A phenylalanine on a β-strand, flanked by leucines and valines, lies at the heart of this binding site. The target is an AraC-type arabinose-binding/dimerisation domain-containing protein from Cyanophyceae, and its partner is a 63-residue minibinder. All structures and binding outcomes here are computed, not measured.

Target sequence: MDSQIQFVDSHSLEPNPAVTAGRVIVSSQNLPWEGIYLEKGENEGFTPDDVTVTQHYFAVNTGPALEWEWKDGRTFKTHRYATGDIWVNPAGVPFSHRIQGHNQFLLLTLDPQKSSTSCPTNRC

Starting binder: MTLREAMLLLLELAEDPEVEVEPDHGPIPPDIDPFDPDFTFTLYIKRPGEPVEEVEVRVGGNN

Co-folded model of the target and the binder:
């Protein structure tokens, strides 16, 4: 089961398939859900560098507390990411993380094109 | 409901392939606080044989 979350390199603007949130345990990929995607997964580390996500990205830590390094401007800072804590990255906003070791998560994405002003067939 | 609660609900709904889900959300500011955002959106949940259920999801705070 492949992740539907596509990471894009901020410099080249090309998709970077080597960047992945991790192993997919549960996915809403084949469900009749529109403009929203849910993924339950795990990884043994996640160190994206200067990438974006094409959809609004919401993460919740479902595993043990861990230390998360994230880039604030030009400097990596450490944040304690406890069970139940969240991370939000709006679509197209570059980010870099350093998460080491086993971690477990829920990820939710929202399609930014699903606004009320650009409704193709389902809500207009 | 909180984001965590909504995602757990969505995991349960994912077990039934006939359930339909669609969000309604406004723009998300690019300068939102990534660890403590102040953002809400709505889920429309259609279970077979039932009227559409609306759920408001709050992102941030205890989630």
């Amino acid at each position: 089961m492949d992740s539907q979350i596509q990471f894009v390199d901020s410099h080249s603007l090309e998709p970077n398939p080597a960047v992945t949130a991790g192993r997919v345990i549960v996915s809403s990929q084949n469900l009749p859900w529109e403009g929203i995607y849910l993924e339950k997964g795990e990884n043994e580390g996640f160190t994206p560098d200067d990438v974006t996500v094409t959809q609004h990205y919401f993460a919740v830590n479902t595993g043990p507390a861990l230390e998360w390094e994230w880039k604030d401007g030009r400097t990596f800072k450490t944040h304690r990411y406890a069970t139940g804590d969240i991370w939000v990255n709006p679509a197209g906003v570059p980010f870099s993380h350093r998460i080491q070791g086993h971690n477990q998560f829920l990820l939710l994405t929202l399609d930014p094109q699903k606004s009320s002003t650009s409704c193709p067939t389902n809500r207009c | 409901m909180t984001l965590r609660e909504a995602m757990l609900l969505l995991l349960e709904l994912a077990e039934d392939p006939e359930v339909e889900v669609e969000p309604d959300h406004g723009p998300i500011p690019p300068d939102i606080d990534p660890f403590d955002p102040d953002f809400t959106f709505t889920l429309y949940i259609k279970r077979p044989g039932e009227p559409v259920e609306e759920v408001e999801v709050r992102v941030g705070g205890n989630n």

The binder lays a helix across target Leu38, Val60, Leu106 and Leu108, while its strands cover that phenylalanine, Phe58, and a loop reaches target Trp70 and Trp87. Each variant edits the binder, starting from the best design so far, and only improvements carry forward.

## Variant 1: Added aliphatics

Arg4→Ile + Glu20→Ile + Pro34→Leu + Asn63→Leu is predicted to be neutral. Both isoleucines keep the old partners. Binder Leu34 shifts from target Trp87 to Val88 and Pro90 but preserves the backbone hydrogen bond with Val88, which evidently does not require proline.

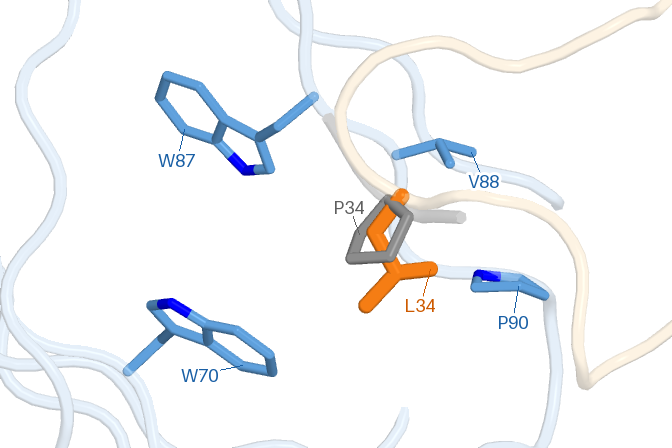
Pro34→Leu, with the old side chain gray, the new one orange, and target Trp87, Val88 and Pro90 blue. These views use one predicted model apiece and draw its polar contacts as dashes; the text goes by what most predictions agree on, which may be fewer bonds.

## Variant 2: The first strand and beyond

Glu22→Tyr + His25→Val + Glu53→Arg + Gly60→Arg ranks better and becomes the best design so far. Binder Tyr22 trades a salt bridge to target Lys114 for packing against Glu34. Binder Val25 keeps target Leu110, adds His56, and exchanges a hydrogen bond to Asp111 for a backbone bond to Ser115. The arginines hardly meet the target, so positions 22 and 25 are the likelier contributors.

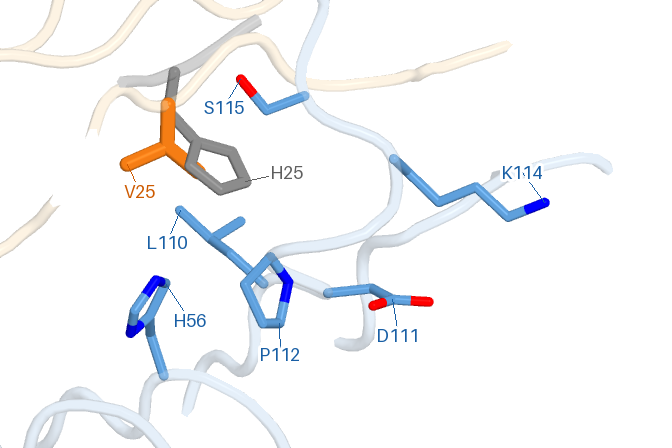
His25→Val beside target His56, Leu110 and Ser115.

## Variant 3: Larger hydrophobes

With Leu3→Phe + Leu10→Trp + Val21→Phe + Gly61→Ile, computed binding goes down sharply. The new helix rings reach target Leu108, but binder Phe21 loses target Ile36 and the backbone hydrogen bond with Glu34. Binder Trp10 now touches that isoleucine, suggesting that it crowds the strand aside.

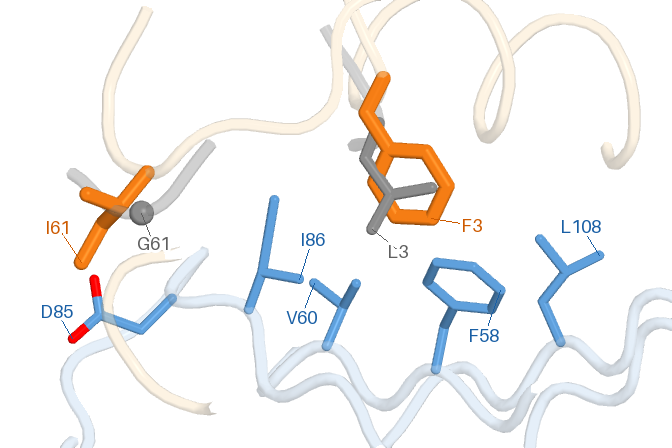
Leu3→Phe and Gly61→Ile with target Phe58, Val60, Asp85 and Ile86.

## Variant 4: Alanine and proline in the helix

Met7→Ala + Ala14→Pro + Asp24→Glu + Gly61→Asp ranks worse. Binder Met7 reaches among target Leu38, Val60 and Leu106 through Leu108, a patch that alanine only grazes. That probably leaves a gap, and proline may also strain the helix.

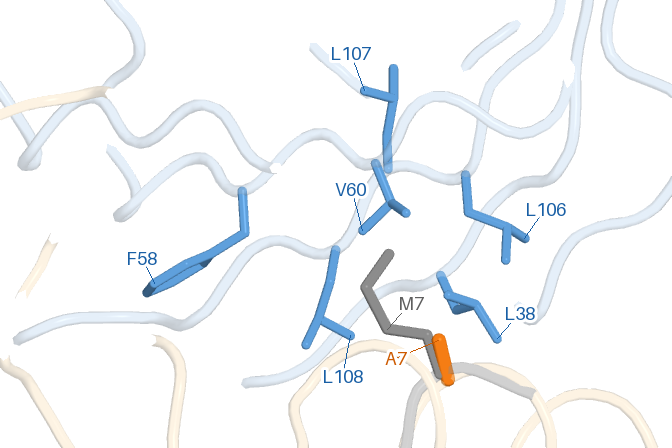
Met7→Ala amid target Leu38, Val60, Leu106 and Leu108.

## Variant 5: The helix leucines

Leu10→Val + Leu11→Asn + Ala14→Pro + Phe35→Tyr is predicted to be deleterious. Binder Asn11 retains target Leu38 but gives up Val26, Lys40 and Leu106, and the proline leaves target Trp33. Binder Tyr35 sheds some aromatic packing while hydrogen bonding to target Asp85 and the Arg80 backbone, apparently too little compensation.

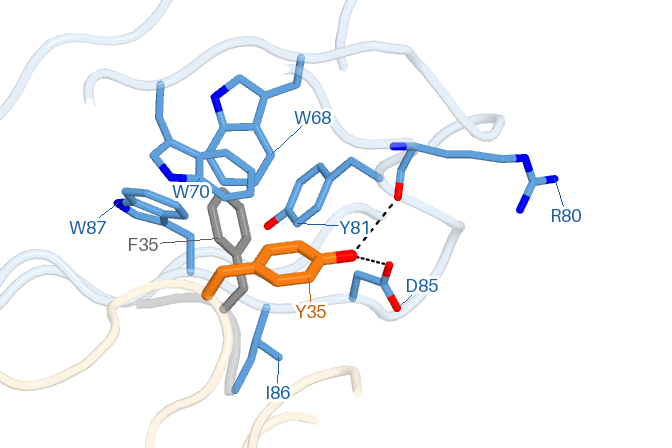
Phe35→Tyr near target Arg80, Tyr81, Asp85 and Trp87.

## Variant 6: Tyrosine in different company

Leu3→Ala + Phe35→Tyr ranks about the same. Binder Tyr35 forms those hydrogen bonds again, while Ala3 withdraws from target Phe58 and Val60. The effects could cancel, but the result hints that the helix edits caused the previous decline.

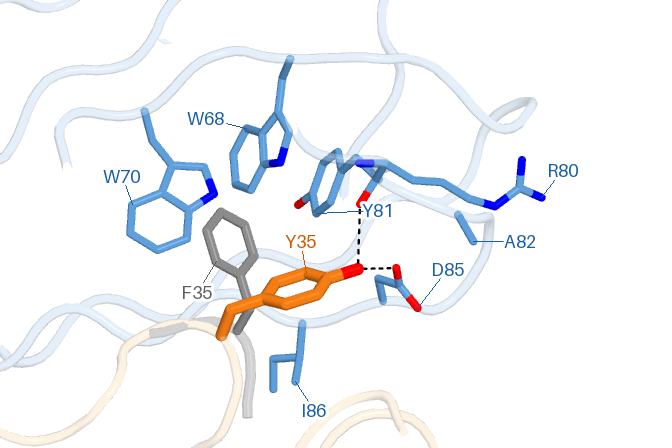
Phe35→Tyr with target Trp68, Arg80 and Asp85.

## Variant 7: Toward the tail

Tyr22→Trp + Val59→Glu + Arg60→Gln + Asn62→Phe leaves computed binding essentially unchanged. The tryptophan adds contact with target Lys114, the glutamate moves from target Phe58 to Ile86, and the tail's hydrogen bond to target Asp85 disappears. This end of the binder seems fairly tolerant.

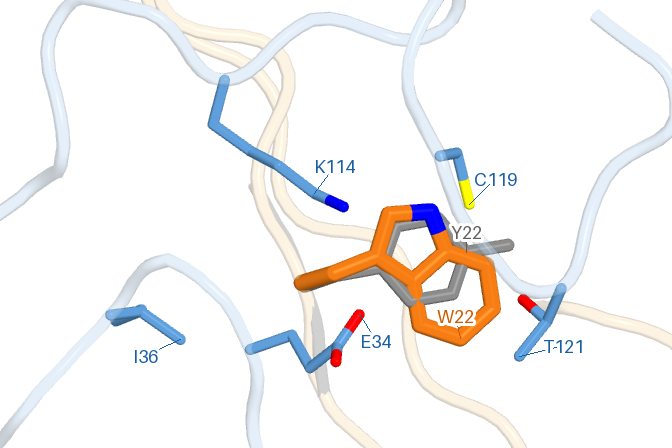
Tyr22→Trp near target Glu34 and Lys114.

## Variant 8: Introducing charges

Met7→Arg + Val19→Gln + Gly26→Pro + Phe41→Glu is predicted to destabilize the complex greatly. Binder Arg7 keeps only target Leu106, Glu41 pulls back from target Phe58 and Leu110, and Gln19 loses a backbone hydrogen bond to target Trp33. Burying charges against such an oily surface is probably costly.

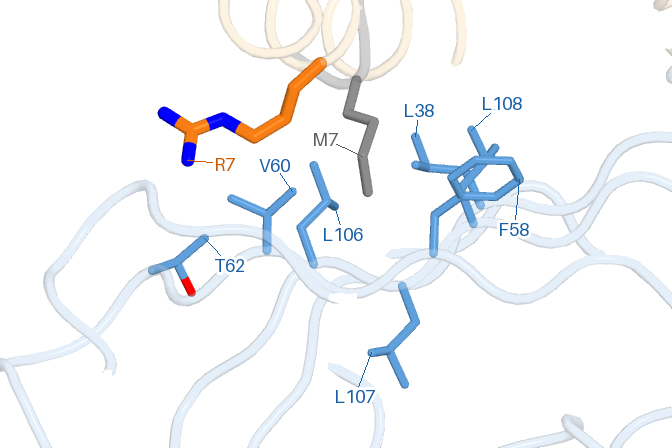
Met7→Arg facing target Leu38, Val60, Leu106 and Leu108.

## Variant 9: Strand and loop prolines

The predicted effect of Glu20→Lys + Pro23→Val + Pro34→Leu + Phe35→His is neutral. Binder Val23 stays against target Gly35 and Ile36. In the loop, His35 retains only target Trp70, and Leu34 loses the bond to target Val88. New backbone hydrogen bonds to target Pro32 and Lys114 may offset these losses.

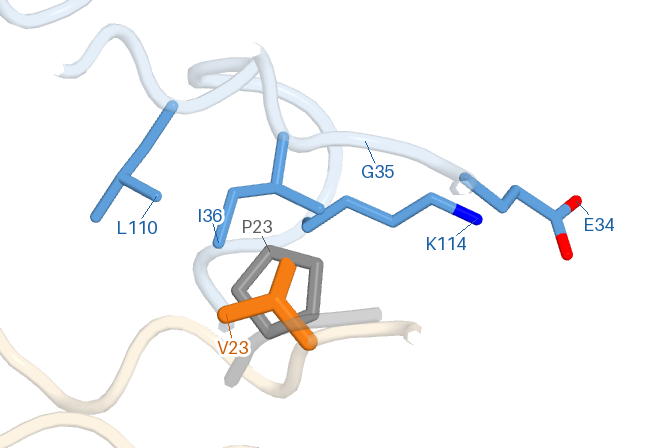
Pro23→Val beside target Gly35, Ile36 and Lys114.

## Variant 10: Methionine in the loop

Phe35→Met + Thr40→Val is superior by the score, and both edits carry forward. Binder Met35 meets the same target residues as phenylalanine: Trp68, Trp70, His79, Tyr81 and Trp87. Binder position 40 has no lasting contact either way, so the contacts do not explain the gain. Flexible methionine may fit the rings more closely, or valine may steady its strand.

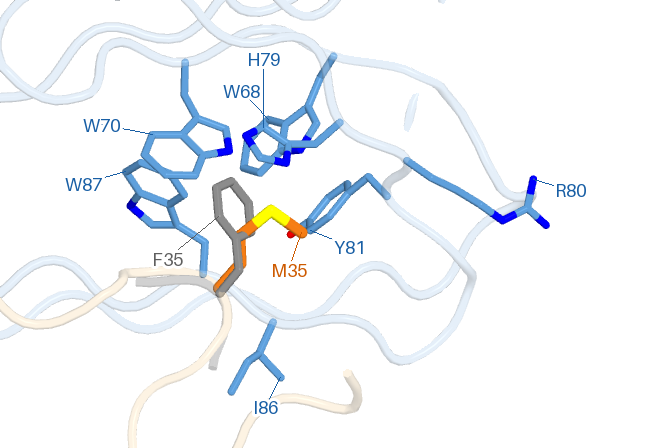
Phe35→Met among target Trp68, Trp70, His79, Tyr81 and Trp87.

## Variant 11: Prolines and the third strand

Pro23→Asn + Pro34→Met + Val59→Phe + Arg60→Glu ranks far worse. Binder Asn23 merely brushes target Gly35, Ile36 and Leu110, where proline sits closely, and binder Phe59 leaves target Phe58 for Ile86. A polar amide plausibly suits proline's nonpolar seat poorly.

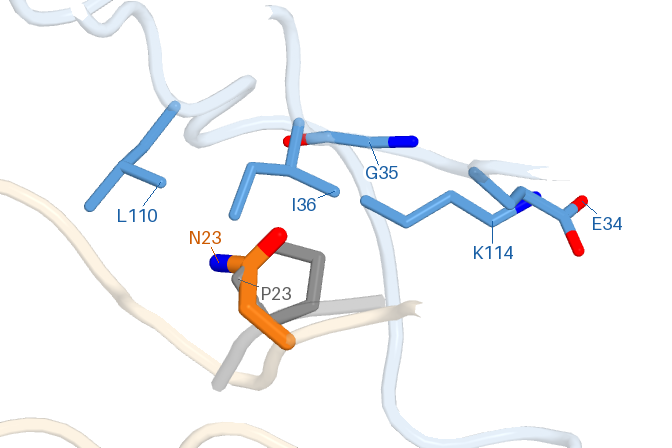
Pro23→Asn with target Gly35, Ile36 and Leu110.

## Variant 12: The helix and second strand

Arg4→Lys + Leu10→Ile + Ala14→Ser + Lys46→Leu is predicted to be beneficial, giving a new best design so far. Binder Ile10 adds target Leu38 while keeping Trp33 and Leu108, and the new lysine and serine retain the old partners. Binder Leu46 gains target Thr121, and Tyr22 picks up target Ser118 and Cys119. Broader packing may outweigh a lost backbone bond to target Glu34, though no edit is isolated.

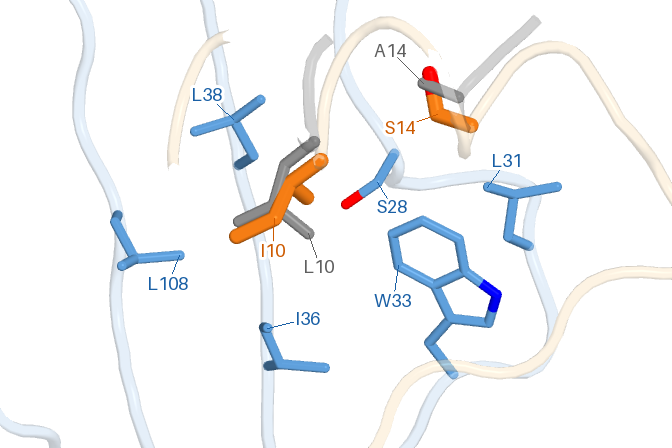
Leu10→Ile and Ala14→Ser near target Trp33, Leu38 and Leu108.

## Variant 13: Proline at position 11

Leu11→Pro + Leu13→Tyr + Ile28→Met + Val59→Ile is far inferior by the score. The binder cannot be placed reliably, so its new contacts are unknown. Proline may break the helix where leucine rests on target Val26 and Leu38.

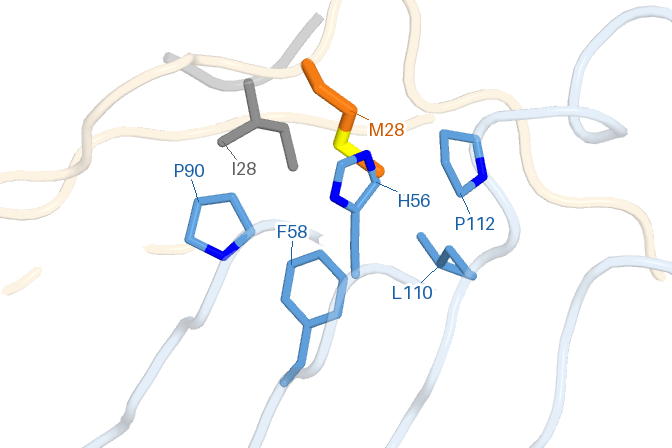
Ile28→Met, with the variant laid onto the earlier design's pose, near target His56 and Pro90.

## Variant 14: Positions 3 and 25

Computed binding goes down with Leu3→Tyr + Val25→Ile. Both positions keep their partners, leaving the cause unclear. Binder Lys4 and Leu8 lose target Val60 and Leu106 respectively, so the larger tyrosine may nudge the helix.

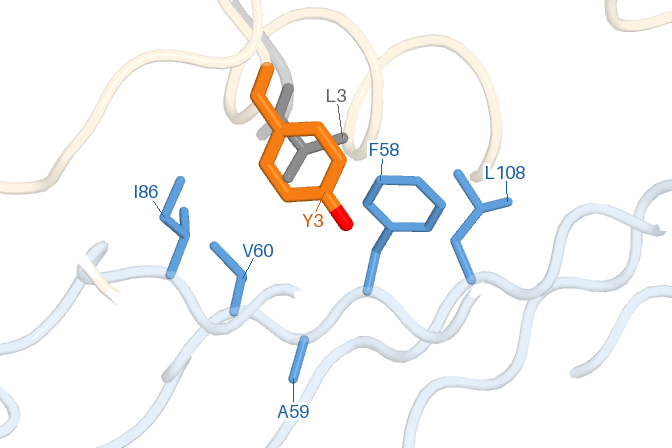
Leu3→Tyr against target Phe58, Val60 and Ile86.

## Variant 15: The helix's end

Leu13→His + Ser14→Ala + Pro34→Leu + Asn62→Leu is predicted to be strongly deleterious. Both helix positions loosen from target Trp33, and binder Leu62 loses the hydrogen bond to target Asp85. Earlier designs tolerate Ala14, Leu34 and the loss of that bond, making binder His13 a reasonable suspect.

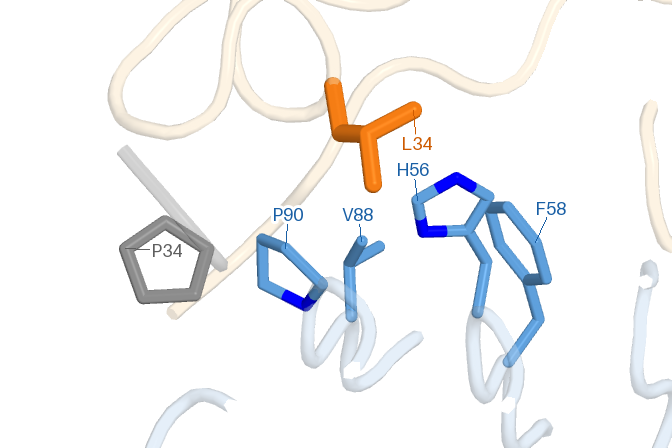
Pro34→Leu, with the old binder laid onto the new pose, near target His56, Val88 and Pro90.

## Variant 16: Phenylalanines in strand and loop

Tyr22→Phe + Pro23→Val + Ile28→Phe + Pro34→Leu ranks much worse. Binder Phe22 gives up target Ser118 and Cys119 for Glu34, and binder Leu34 loses the backbone bond to target Val88. The same proline replacements appear in neutral variant 9, so the phenylalanines or the changed background may be responsible.

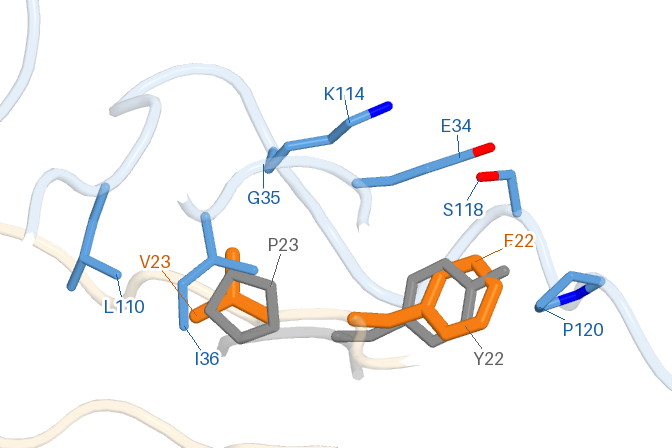
Pro23→Val and Tyr22→Phe with target Glu34, Ile36, Ser118 and Pro120.

## Variant 17: Arginine among the rings

Leu8→Glu + Pro23→Leu + Pro29→Leu + Met35→Arg sends computed binding steeply down. Binder Arg35 hydrogen bonds to target His79 and the Arg80 backbone but loses Tyr81, while binder Glu8 retreats from target Leu106. The new bonds may not repay the cost of removing a charge from water.

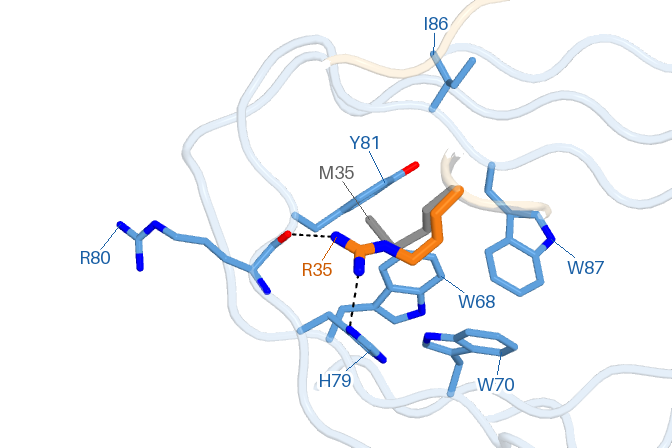
Met35→Arg among target Trp68, Trp70, His79, Arg80 and Trp87.

## Variant 18: The middle of the helix

Met7→Leu + Leu11→Tyr + Glu20→Tyr + Leu46→Gln is predicted to destabilize the complex severely. Binder Leu7 misses target Leu38 and Phe58, and the glutamine lets go of target Thr121, although binder Tyr11 adds target Lys40. Branched leucine may lack methionine's reach.

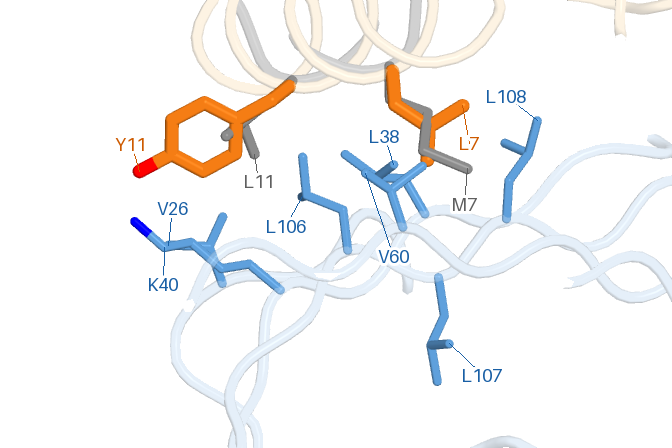
Met7→Leu and Leu11→Tyr with target Val26, Leu38, Lys40 and Leu106.

## Variant 19: Aromatic replacements

Met7→Phe + Tyr22→Trp + Phe41→Trp + Leu43→Ala ranks far worse. Binder Phe7 loses target Phe58 and Val60, and binder Trp41 no longer holds target Phe58 or Leu110. Wider contacts from binder Trp22 do not rescue it, suggesting that shape at the center matters more than added surface.

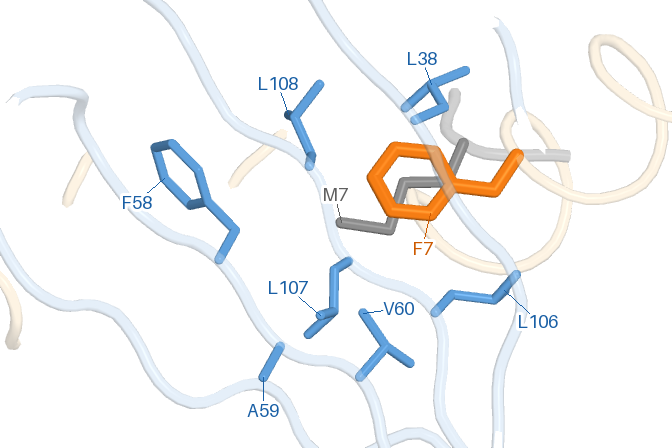
Met7→Phe facing target Leu38, Phe58, Val60 and Leu108.

## What this target wants

The overall best is variant 12, which includes the edits of variants 2 and 10. It ranks far better than the start, with a confidently predicted interface.

Final binder: MTLKEAMLLILELSEDPEVEVYPDVGPIPPDIDPMDPDFVFTLYILRPGEPVREVEVRVRGNN

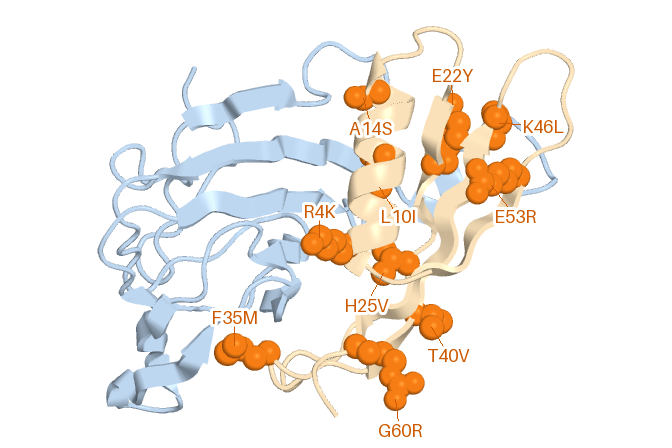
The final complex, with the target pale blue, the binder pale orange, and side chains that differ from the start as orange spheres.

The predictions favor a well-fitted hydrophobic helix face: flexible Met7 reaching target Leu38, Phe58 and Val60, aliphatic residues at binder positions 3, 10 and 11, and Leu13 against target Trp33. Every variant replacing binder Met7, Leu11 or Phe41 ranks lower, though always alongside other edits.

Beyond the helix, they favor binder Phe41 on target Phe58 and Leu110, compact nonpolar residues at binder positions 23 and 25, and Met35 in the target's aromatic pocket. Binder Tyr22 and Leu46 extend the packing toward the target's C-terminal end.

They disfavor charges at binder positions 7, 35 and 41, and prolines or bulky rings on the helix face. Extra hydrogen bonds alone do not reliably raise predicted binding, and close nonpolar fit appears to count for more.